# Swaps in a nanobody against a Moorena DUF4168 domain-containing protein

Target, the DUF4168 domain-containing protein from unclassified Moorena: MVGCSSSPDPDPTAAIPTVASSEVKSQELKNYAKAVLAIDQNRQGVYEDIQELTKDKDKIVPEINCTQVKTIAALRRNIRDLAVNYCNRSKTIAESHDLTISRFNSITVSAQSDQKLQRRIHNELVRLQQN

Starting nanobody, numbered sequentially along the chain: QVQLVESGGSLVQPGGSLRLSCAASGRTSIIYAMGWFRQAPGKEREFVAAIRWISGSTNYADSAKGRFTLSRDNTKNTVYLQMNSLKPDDTAVYYCAAEDLFKGLGSLPSYDYWGQGTQVTVSS

The two are predicted to dock like this:
């Protein structure tokens, strides 16, 4: 399943602007981490629903990327409906934490290559899950 | 950026138990979830179990429920798959996989890092 680890093909929806770690202030970082955790709660439930639908035929939950509409359009109807709902809810959740979906995506993409930002986000996720 | 090393694969008798380990190294702060997949000869790779790295929440394939248990040791960046009541159908190469927290925009789980695999053989 994980076979495309090389540089991705050009994708018009993949041109997401990056931000430096210093441009993500503490409150925005906290909001981002809260959004990630809230999306994850929905994400796990949707994943389990799709896993149930795939258990006898596909065996593996397919890769579903909300920014790559073609990965969603290729899914069987009942799986596709769950994926579309998940993507729409994820956008709403990010917005409810004072992030546009564009800003949420920029922090996510920037963290892929910025180790300082990665550590800041990781640390915040850990703090939020401790009482 | 993350290296995963599996261990613990062995030959066991039906009904036996085995514990697999997967140790993560490198930029482990990017790990959101770790899991196990397996692939028998001539079959597609299939999901076995996954654990969210920070919270410890787990999910299992139906074939694993009730027989396999995932756990983690955060001090060693290691997950364990305890496999009980093993059957010949469990014979496969078992792969550890890890999900990158930052790989996309609210995507459903996808596994970006993979180990080399460890062979589990269940036969008399």
């Amino acid at each position: 399943m994980v076979g495309c680890s090389s540089s991705p093909d050009p994708d018009p929806t993949a041109a997401i602007p990056t931000v430096a770690s210093s441009e993500v202030k503490s409150q925005e970082l906290k909001n981002y981490a809260k959004a990630v955790l809230a999306i994850d709660q929905n994400r796990q439930g949707v994943y389990e629903d799709i896993q149930e639908l795939t258990k006898d035929k596909d065996k593996i939950v397919p890769e579903i990327n909300c920014t790559q509409v073609k990965t969603i359009a290729a899914l069987r109807r009942n799986i596709r409906d769950l994926a579309v709902n998940y993507c729409n809810r994820s956008k709403t959740i990010a917005e409810s934490h004072d992030l546009t979906i564009s800003r949420f995506n920029s922090i996510t993409v920037s963290a892929q290559s910025d180790q300082k930002l990665q550590r800041r986000i990781h640390n915040e996720l850990v703090r939020l899950q401790q009482n | 950026q993350v290296q995963l090393v599996e261990s613990g694969g062995s030959l066991v008798q039906p009904g036996g138990s085995l514990r697999l380990s997967c140790a993560a190294s490198g930029r482990t702060s990017i790990i959101y979830a770790m899991g196990w997949f397996r692939q028998a000869p001539g079959k597609e790779r299939e999901f076995v179990a996954a654990i969210r790295w920070i919270s410890g929440s787990t999910n299992y394939a139906d074939s694993a429920k009730g027989r396999f248990t995932l756990s983690r040791d955060n001090t060693k960046n290691t997950v364990y798959l305890q496999m009980n009541s093993l059957k010949p159908d469990d014979t496969a190469v078992y792969y550890c996989a890890a999900e990158d927290l930052f790989k996309g925009l609210g995507s459903l789980p996808s596994y970006d890092y993979w180990g080399q695999g460890t062979q589990v053989t269940v036969s008399s």

All structures and binding effects here are computed predictions that experiments would have to confirm.

## Tyrosine 32 to histidine, serine 55 to tyrosine

How do these swaps in the nanobody's CDR1 and CDR2 loops compare with the starting baseline?

Result: The mutant is predicted to be neutral, so the baseline stays. His32 keeps the hydrogen bond to target Asp40 but loses target Arg43. Tyr55 leaves target Gln129 for Leu37, Asp40 and Gln41 as the pose shifts, so gains and losses may cancel.

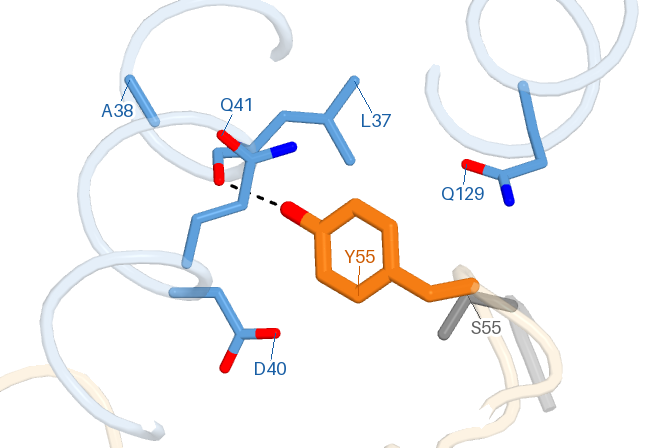
Serine 55 to tyrosine near target Leu37, Asp40, Gln41 and Gln129, with the old side chain gray, the new one orange and target residues blue. Only one of the repeated predictions is pictured each time, with dashes for its possible hydrogen bonds; a bond that most other predictions lack is treated as absent in the text.

## Asparagine 59 to tryptophan, glycine 104 to serine

What do larger residues in CDR2 and CDR3 do?

Result: Computed binding holds level. Trp59 rests against target Gln44, which asparagine only brushed, while Ser104 grazes target Arg43. Neither swap is kept.

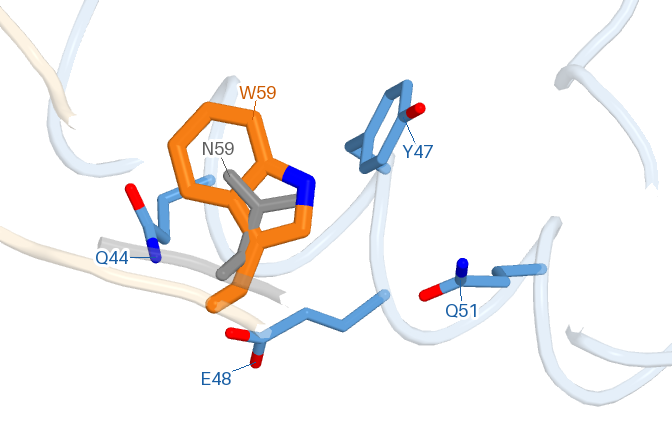
Asparagine 59 to tryptophan near target Gln44, Tyr47, Glu48 and Gln51.

## Glutamate 99 to proline, leucine 105 to phenylalanine

How does CDR3 respond to this pair?

Result: The mutant is inferior by the score and is dropped. Proline cannot form Glu99's salt bridge to target Arg43 and may distort the loop. The mutant's placement is too uncertain to assign new contacts.

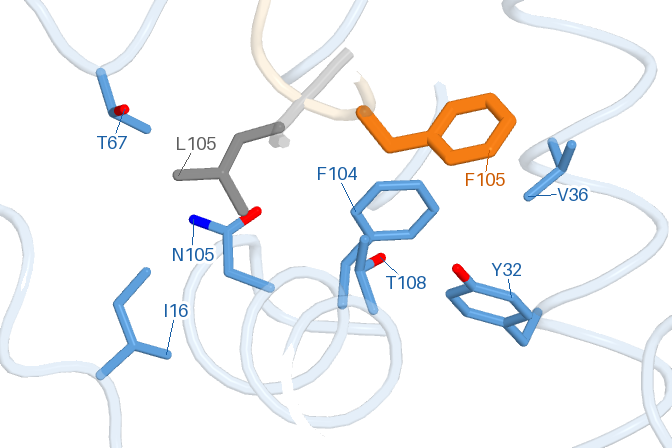
Leucine 105 to phenylalanine, overlaid on the baseline pose near target Val36, Thr67 and Phe104.

## Serine 29 to aspartate, lysine 103 to isoleucine, glycine 106 to leucine

What follows from an acid in CDR1 and two hydrophobic residues in CDR3?

Result: The predicted effect is neutral, and the baseline stands. Leu106 gains a backbone hydrogen bond with target Cys66 and touches target Asn105 and Thr108. However, Asp29 loses serine's backbone hydrogen bond to target His122, and Ile103 remains peripheral.

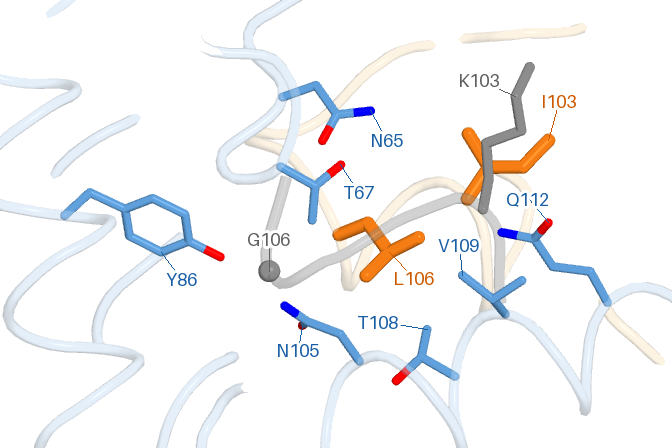
Glycine 106 to leucine and lysine 103 to isoleucine near target Asn105, Thr108 and Gln112.

## Glycine 104 to arginine, leucine 108 to aspartate

How do two new charges in CDR3 fare?

Result: Computed binding goes down, and both swaps are discarded. Leu108 nestles among target Arg43, Val46, Ile64 and Tyr86. Asp108 gives up this largely hydrophobic site and sits beside target Glu63, a like charge. That is the likelier cause, since Arg104 finds no steady partner.

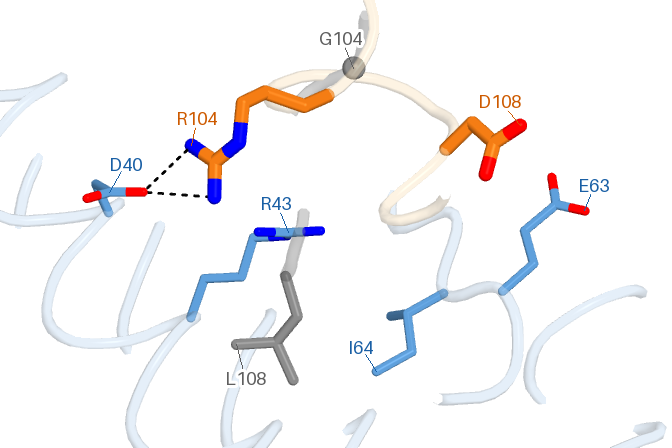
Leucine 108 to aspartate and glycine 104 to arginine near target Arg43, Glu63 and Ile64, with the baseline overlaid on the new pose.

## Serine 55 to glycine, lysine 103 to isoleucine, glycine 106 to leucine

What happens when this CDR3 pair accompanies a smaller CDR2 residue?

Result: The mutant ties by the score and is not kept. Ile103 meets target Gln112 and Leu106 meets target Thr108. Perhaps offsetting this, Gly55 loosens contact with target Gln129, and the shifted pose separates nanobody Leu108 from target Val46.

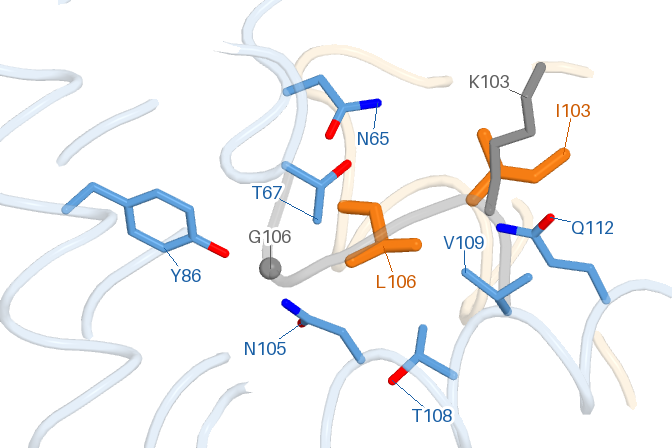
Glycine 106 to leucine and lysine 103 to isoleucine near target Tyr86, Thr108 and Gln112.

## Isoleucine 30 to phenylalanine, tyrosine 111 to alanine

What comes of adding a ring in CDR1 and removing one in CDR3?

Result: The pair is predicted to be deleterious and is dropped. Phe30 touches target Gln118 as isoleucine did, and neither residue at 111 has a steady contact. Nanobody Ile54 loses target His122 and Val126, but these contacts do not clearly explain the decline.

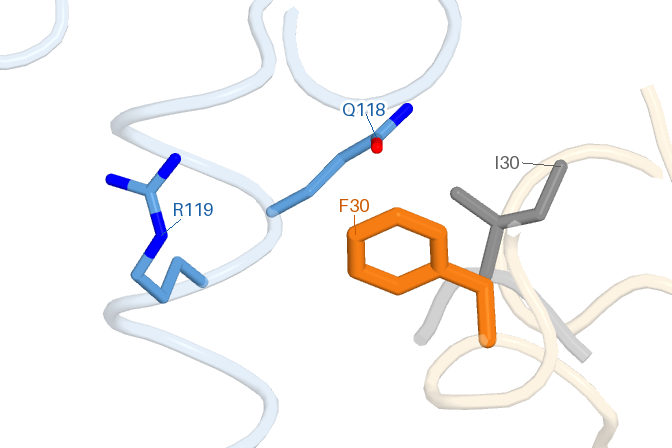
Isoleucine 30 to phenylalanine near target Gln118 and Arg119.

## Arginine 52 to tyrosine, asparagine 59 to lysine

Does moving a positive charge along CDR2 matter?

Result: Computed binding is about the same, leaving the baseline in place. Tyr52 gives up the salt bridge to target Asp40 and touches target Gln44, while Lys59 forms a bridge to target Glu48. One ion pair may replace the other.

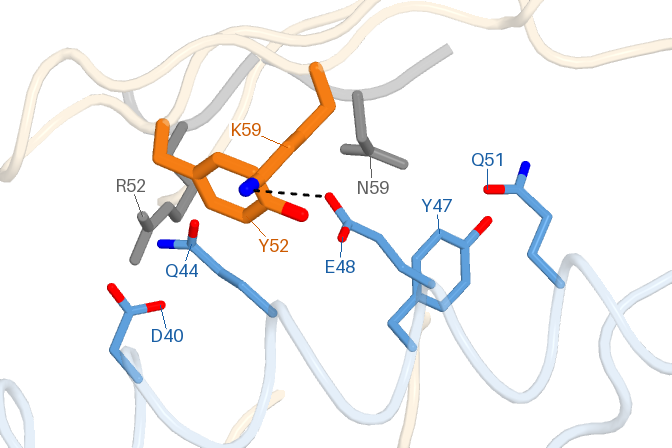
Arginine 52 to tyrosine and asparagine 59 to lysine near target Asp40, Gln44 and Glu48.

## Asparagine 59 to threonine, proline 109 to alanine

How do these CDR2 and CDR3 swaps perform?

Result: They are predicted to be neutral and are not carried forward. Thr59 settles against target Glu48. Ala109 keeps target Tyr47 and trades target Arg43 for Val61, suggesting that proline's ring is dispensable.

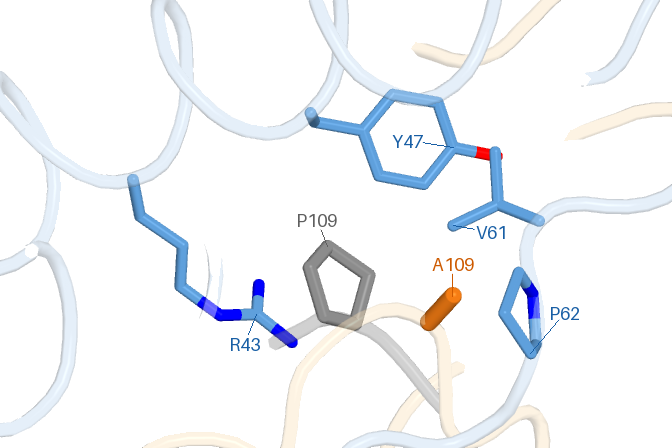
Proline 109 to alanine near target Arg43, Tyr47 and Val61.

## Tyrosine 32 to glycine, methionine 34 to isoleucine, lysine 103 to isoleucine

What do two CDR1 swaps and one in CDR3 do together?

Result: Computed binding goes up, and this mutant becomes the baseline. Gly32 gives up tyrosine's hydrogen bond to target Asp40, Ile34 has no steady target contact, and Ile103 lies against target Gln112. The pose shifts, bringing nanobody Asn59 onto target Gln44 and Glu48. Removing the ring may allow this reseating, but no swap is tested alone.

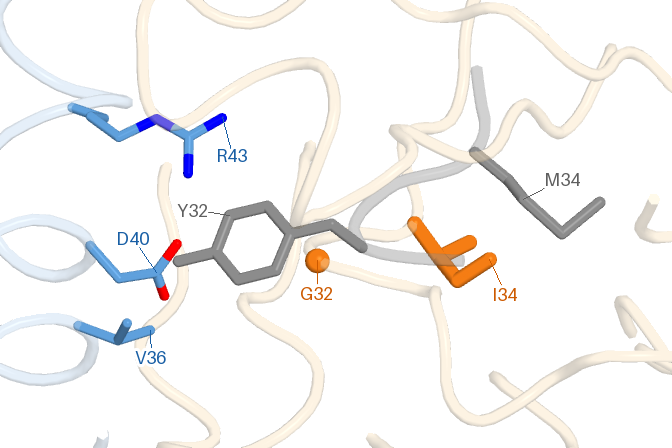
Tyrosine 32 to glycine and methionine 34 to isoleucine near target Val36, Asp40 and Arg43.

## Serine 29 to aspartate, isoleucine 30 to serine

How does the new baseline respond to a more polar CDR1?

Result: The pair is predicted to be beneficial, and both swaps join the baseline. Asp29 keeps target His122, adds target Gln118 and forms a salt bridge with target Arg119, while Ser30 withdraws from Gln118. The bridge may help, though Asp29 formed none in an earlier, neutral mutant. Its value may depend on the pose or the smaller neighbor.

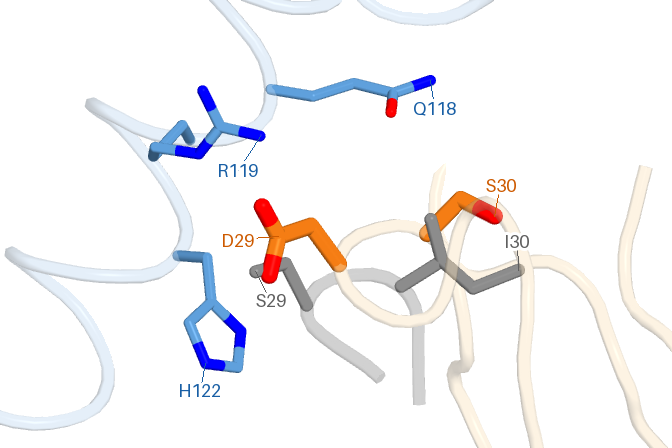
Serine 29 to aspartate and isoleucine 30 to serine near target Gln118, Arg119 and His122.

## Serine 55 to threonine, glycine 106 to serine

What do slightly larger side chains in CDR2 and CDR3 change?

Result: The mutant is level by the score, so the baseline remains. Thr55 sits closer against target Gln129. As the pose shifts, position 106 trades its backbone hydrogen bond to target Tyr86 for one to target Cys66, apparently an even exchange.

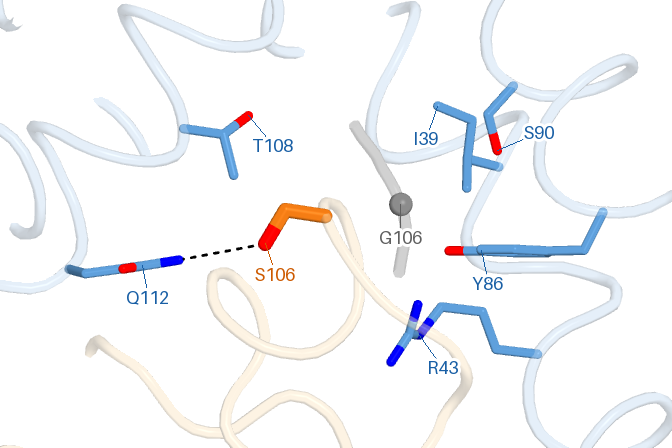
Glycine 106 to serine near target Arg43, Tyr86 and Thr108.

## Asparagine 59 to aspartate, phenylalanine 102 to methionine

How do an acid in CDR2 and a flexible side chain in CDR3 fare?

Result: Computed binding goes down sharply, and the mutant is dropped. Asp59 faces the like charge of target Glu48, whereas tryptophan, lysine and threonine appeared here in neutral mutants. Met102 keeps target Ala111 and Ile121 but loses Gln118. Repulsion and poorer packing may both contribute.

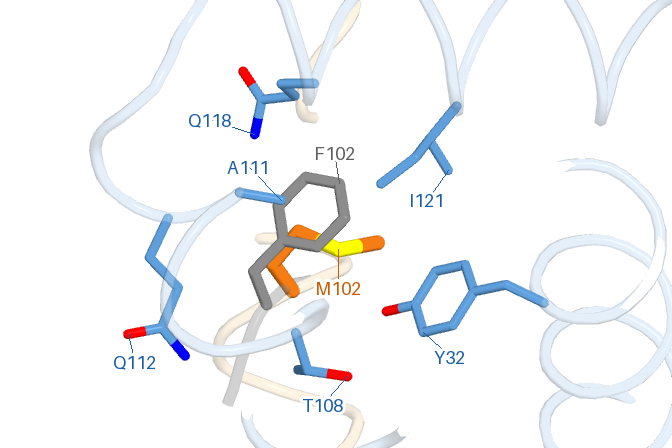
Phenylalanine 102 to methionine near target Ala111, Gln112, Gln118 and Ile121.

## Arginine 52 to glutamine, serine 107 to leucine

What follows from removing a CDR2 charge and a CDR3 hydroxyl?

Result: The swaps are predicted to be strongly deleterious and are discarded. Gln52 loses the bridge to target Asp40, this time without Lys59 to compensate. Leu107 touches target Ile64, Ala83 and Tyr86 but forfeits serine's hydrogen bonds to target Arg43 and Cys66. The added packing seems unable to replace these polar links.

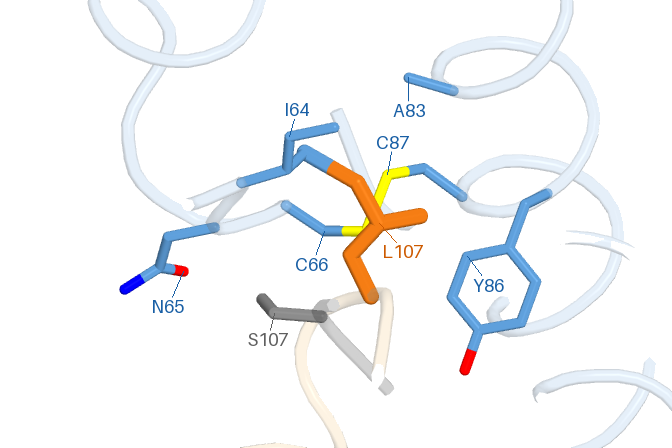
Serine 107 to leucine near target Ile64, Cys66, Ala83 and Tyr86.

## Leucine 101 to valine, leucine 105 to proline, glycine 106 to proline

How does CDR3 take a shorter side chain and two prolines?

Result: This mutant is far inferior by the score and is not kept. Val101 no longer reaches target Val36, and Pro105 loses target Ile101 while touching Ile39, Arg43 and Phe104. Pro106 loses the backbone hydrogen bond to target Tyr86. Since position 106 accepts serine and leucine in neutral mutants, proline's rigidity and missing amide hydrogen may matter more than its size.

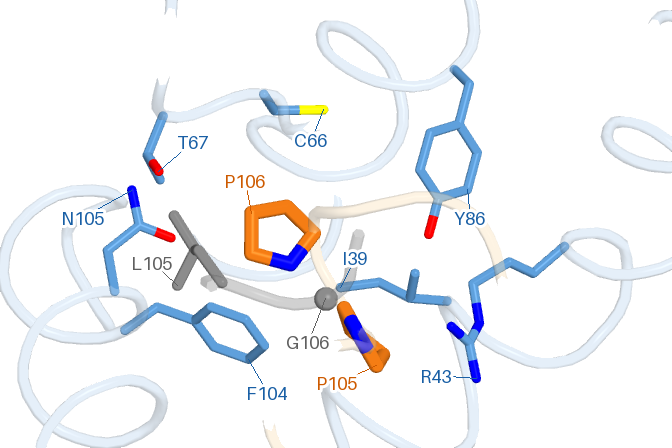
Leucine 105 to proline and glycine 106 to proline near target Ile39, Tyr86 and Phe104, with the baseline overlaid on the new pose.

## Aspartate 29 to serine, phenylalanine 102 to tyrosine, glycine 106 to leucine

What does a CDR1 reversion do alongside two larger CDR3 residues?

Result: Computed binding barely moves, and the baseline holds. Ser29 loses the bridge to target Arg119 but hydrogen-bonds to target Gln118. In a shifted pose, Tyr102 keeps phenylalanine's contacts and adds target Thr108, while Leu106 reaches target Asn105, Thr108 and Val109. These gains may offset the lost bridge.

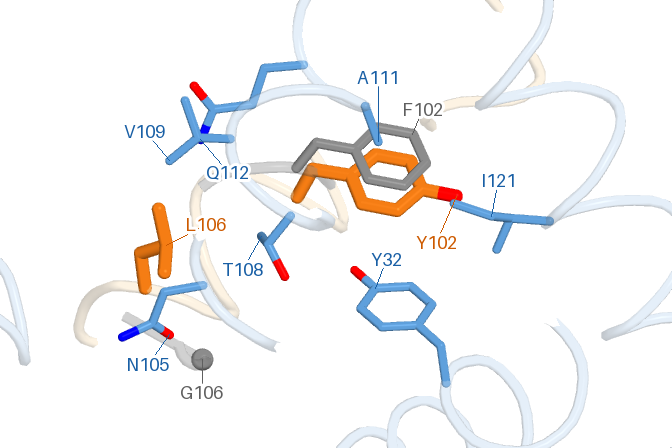
Phenylalanine 102 to tyrosine and glycine 106 to leucine near target Thr108, Val109, Ala111 and Ile121.

## Serine 30 to alanine, glycine 104 to methionine, leucine 105 to tyrosine

How does a bulkier CDR3 fare with a small CDR1 swap?

Result: The predicted effect is strongly deleterious, so the baseline stays. Ala30, like serine, only brushes target Gln118. Met104 reaches target Ile16, Asn105, Thr108 and Val109, and Tyr105 spreads toward target Cys66, Ser90 and Lys91, leaving Phe104. Nanobody Leu101 loses target Val36. Crowding is possible, but the contacts alone do not explain so large a fall.

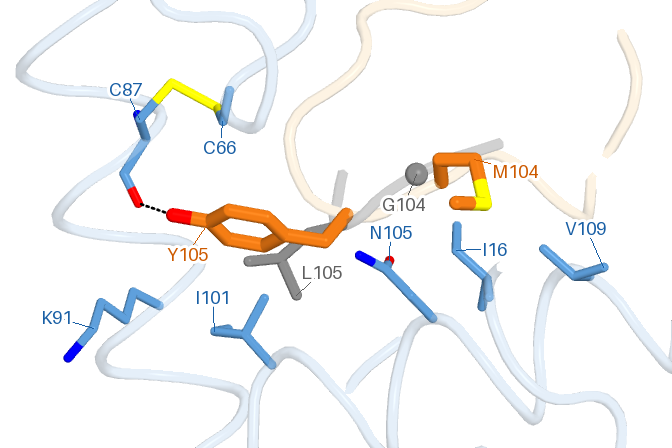
Leucine 105 to tyrosine and glycine 104 to methionine near target Ile16, Cys66, Ile101 and Asn105.

## What this target wants

The best design carries Asp29, Ser30, Gly32, Ile34 and Ile103. It is far superior to the start by the score, and its modelled interface is confident.

Final nanobody: QVQLVESGGSLVQPGGSLRLSCAASGRTDSIGAIGWFRQAPGKEREFVAAIRWISGSTNYADSAKGRFTLSRDNTKNTVYLQMNSLKPDDTAVYYCAAEDLFIGLGSLPSYDYWGQGTQVTVSS

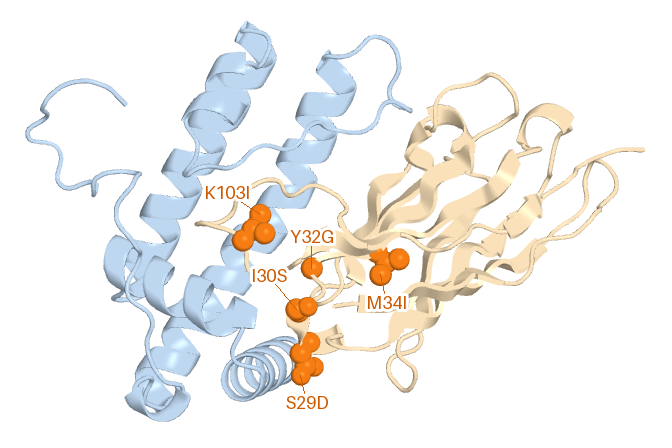
The final complex, with the target pale blue, the nanobody pale orange and the changed side chains as orange spheres.

The predictions favor a CDR3 with an aromatic residue at 102 against target Ala111, Gln118 and Ile121. They favor keeping leucines at 101, 105 and 108, against target Val36, target Ile101 and Phe104, and target Val46, Ile64 and Tyr86, respectively. Between these, a flexible residue at 106 and serine at 107 supply hydrogen bonds.

In CDR1, they favor small residues at 30 and 32, with aspartate at 29 facing target Arg119. In CDR2, they favor a positive charge, either Arg52 near target Asp40 or, on the starting design, Lys59 near target Glu48.

Acids at 59 or 108, new prolines in CDR3, leucine at 107 and aromatic rings at 105 appear only in mutants with lower computed binding. The predictions favor avoiding them, although each comes with other swaps and none can be blamed alone.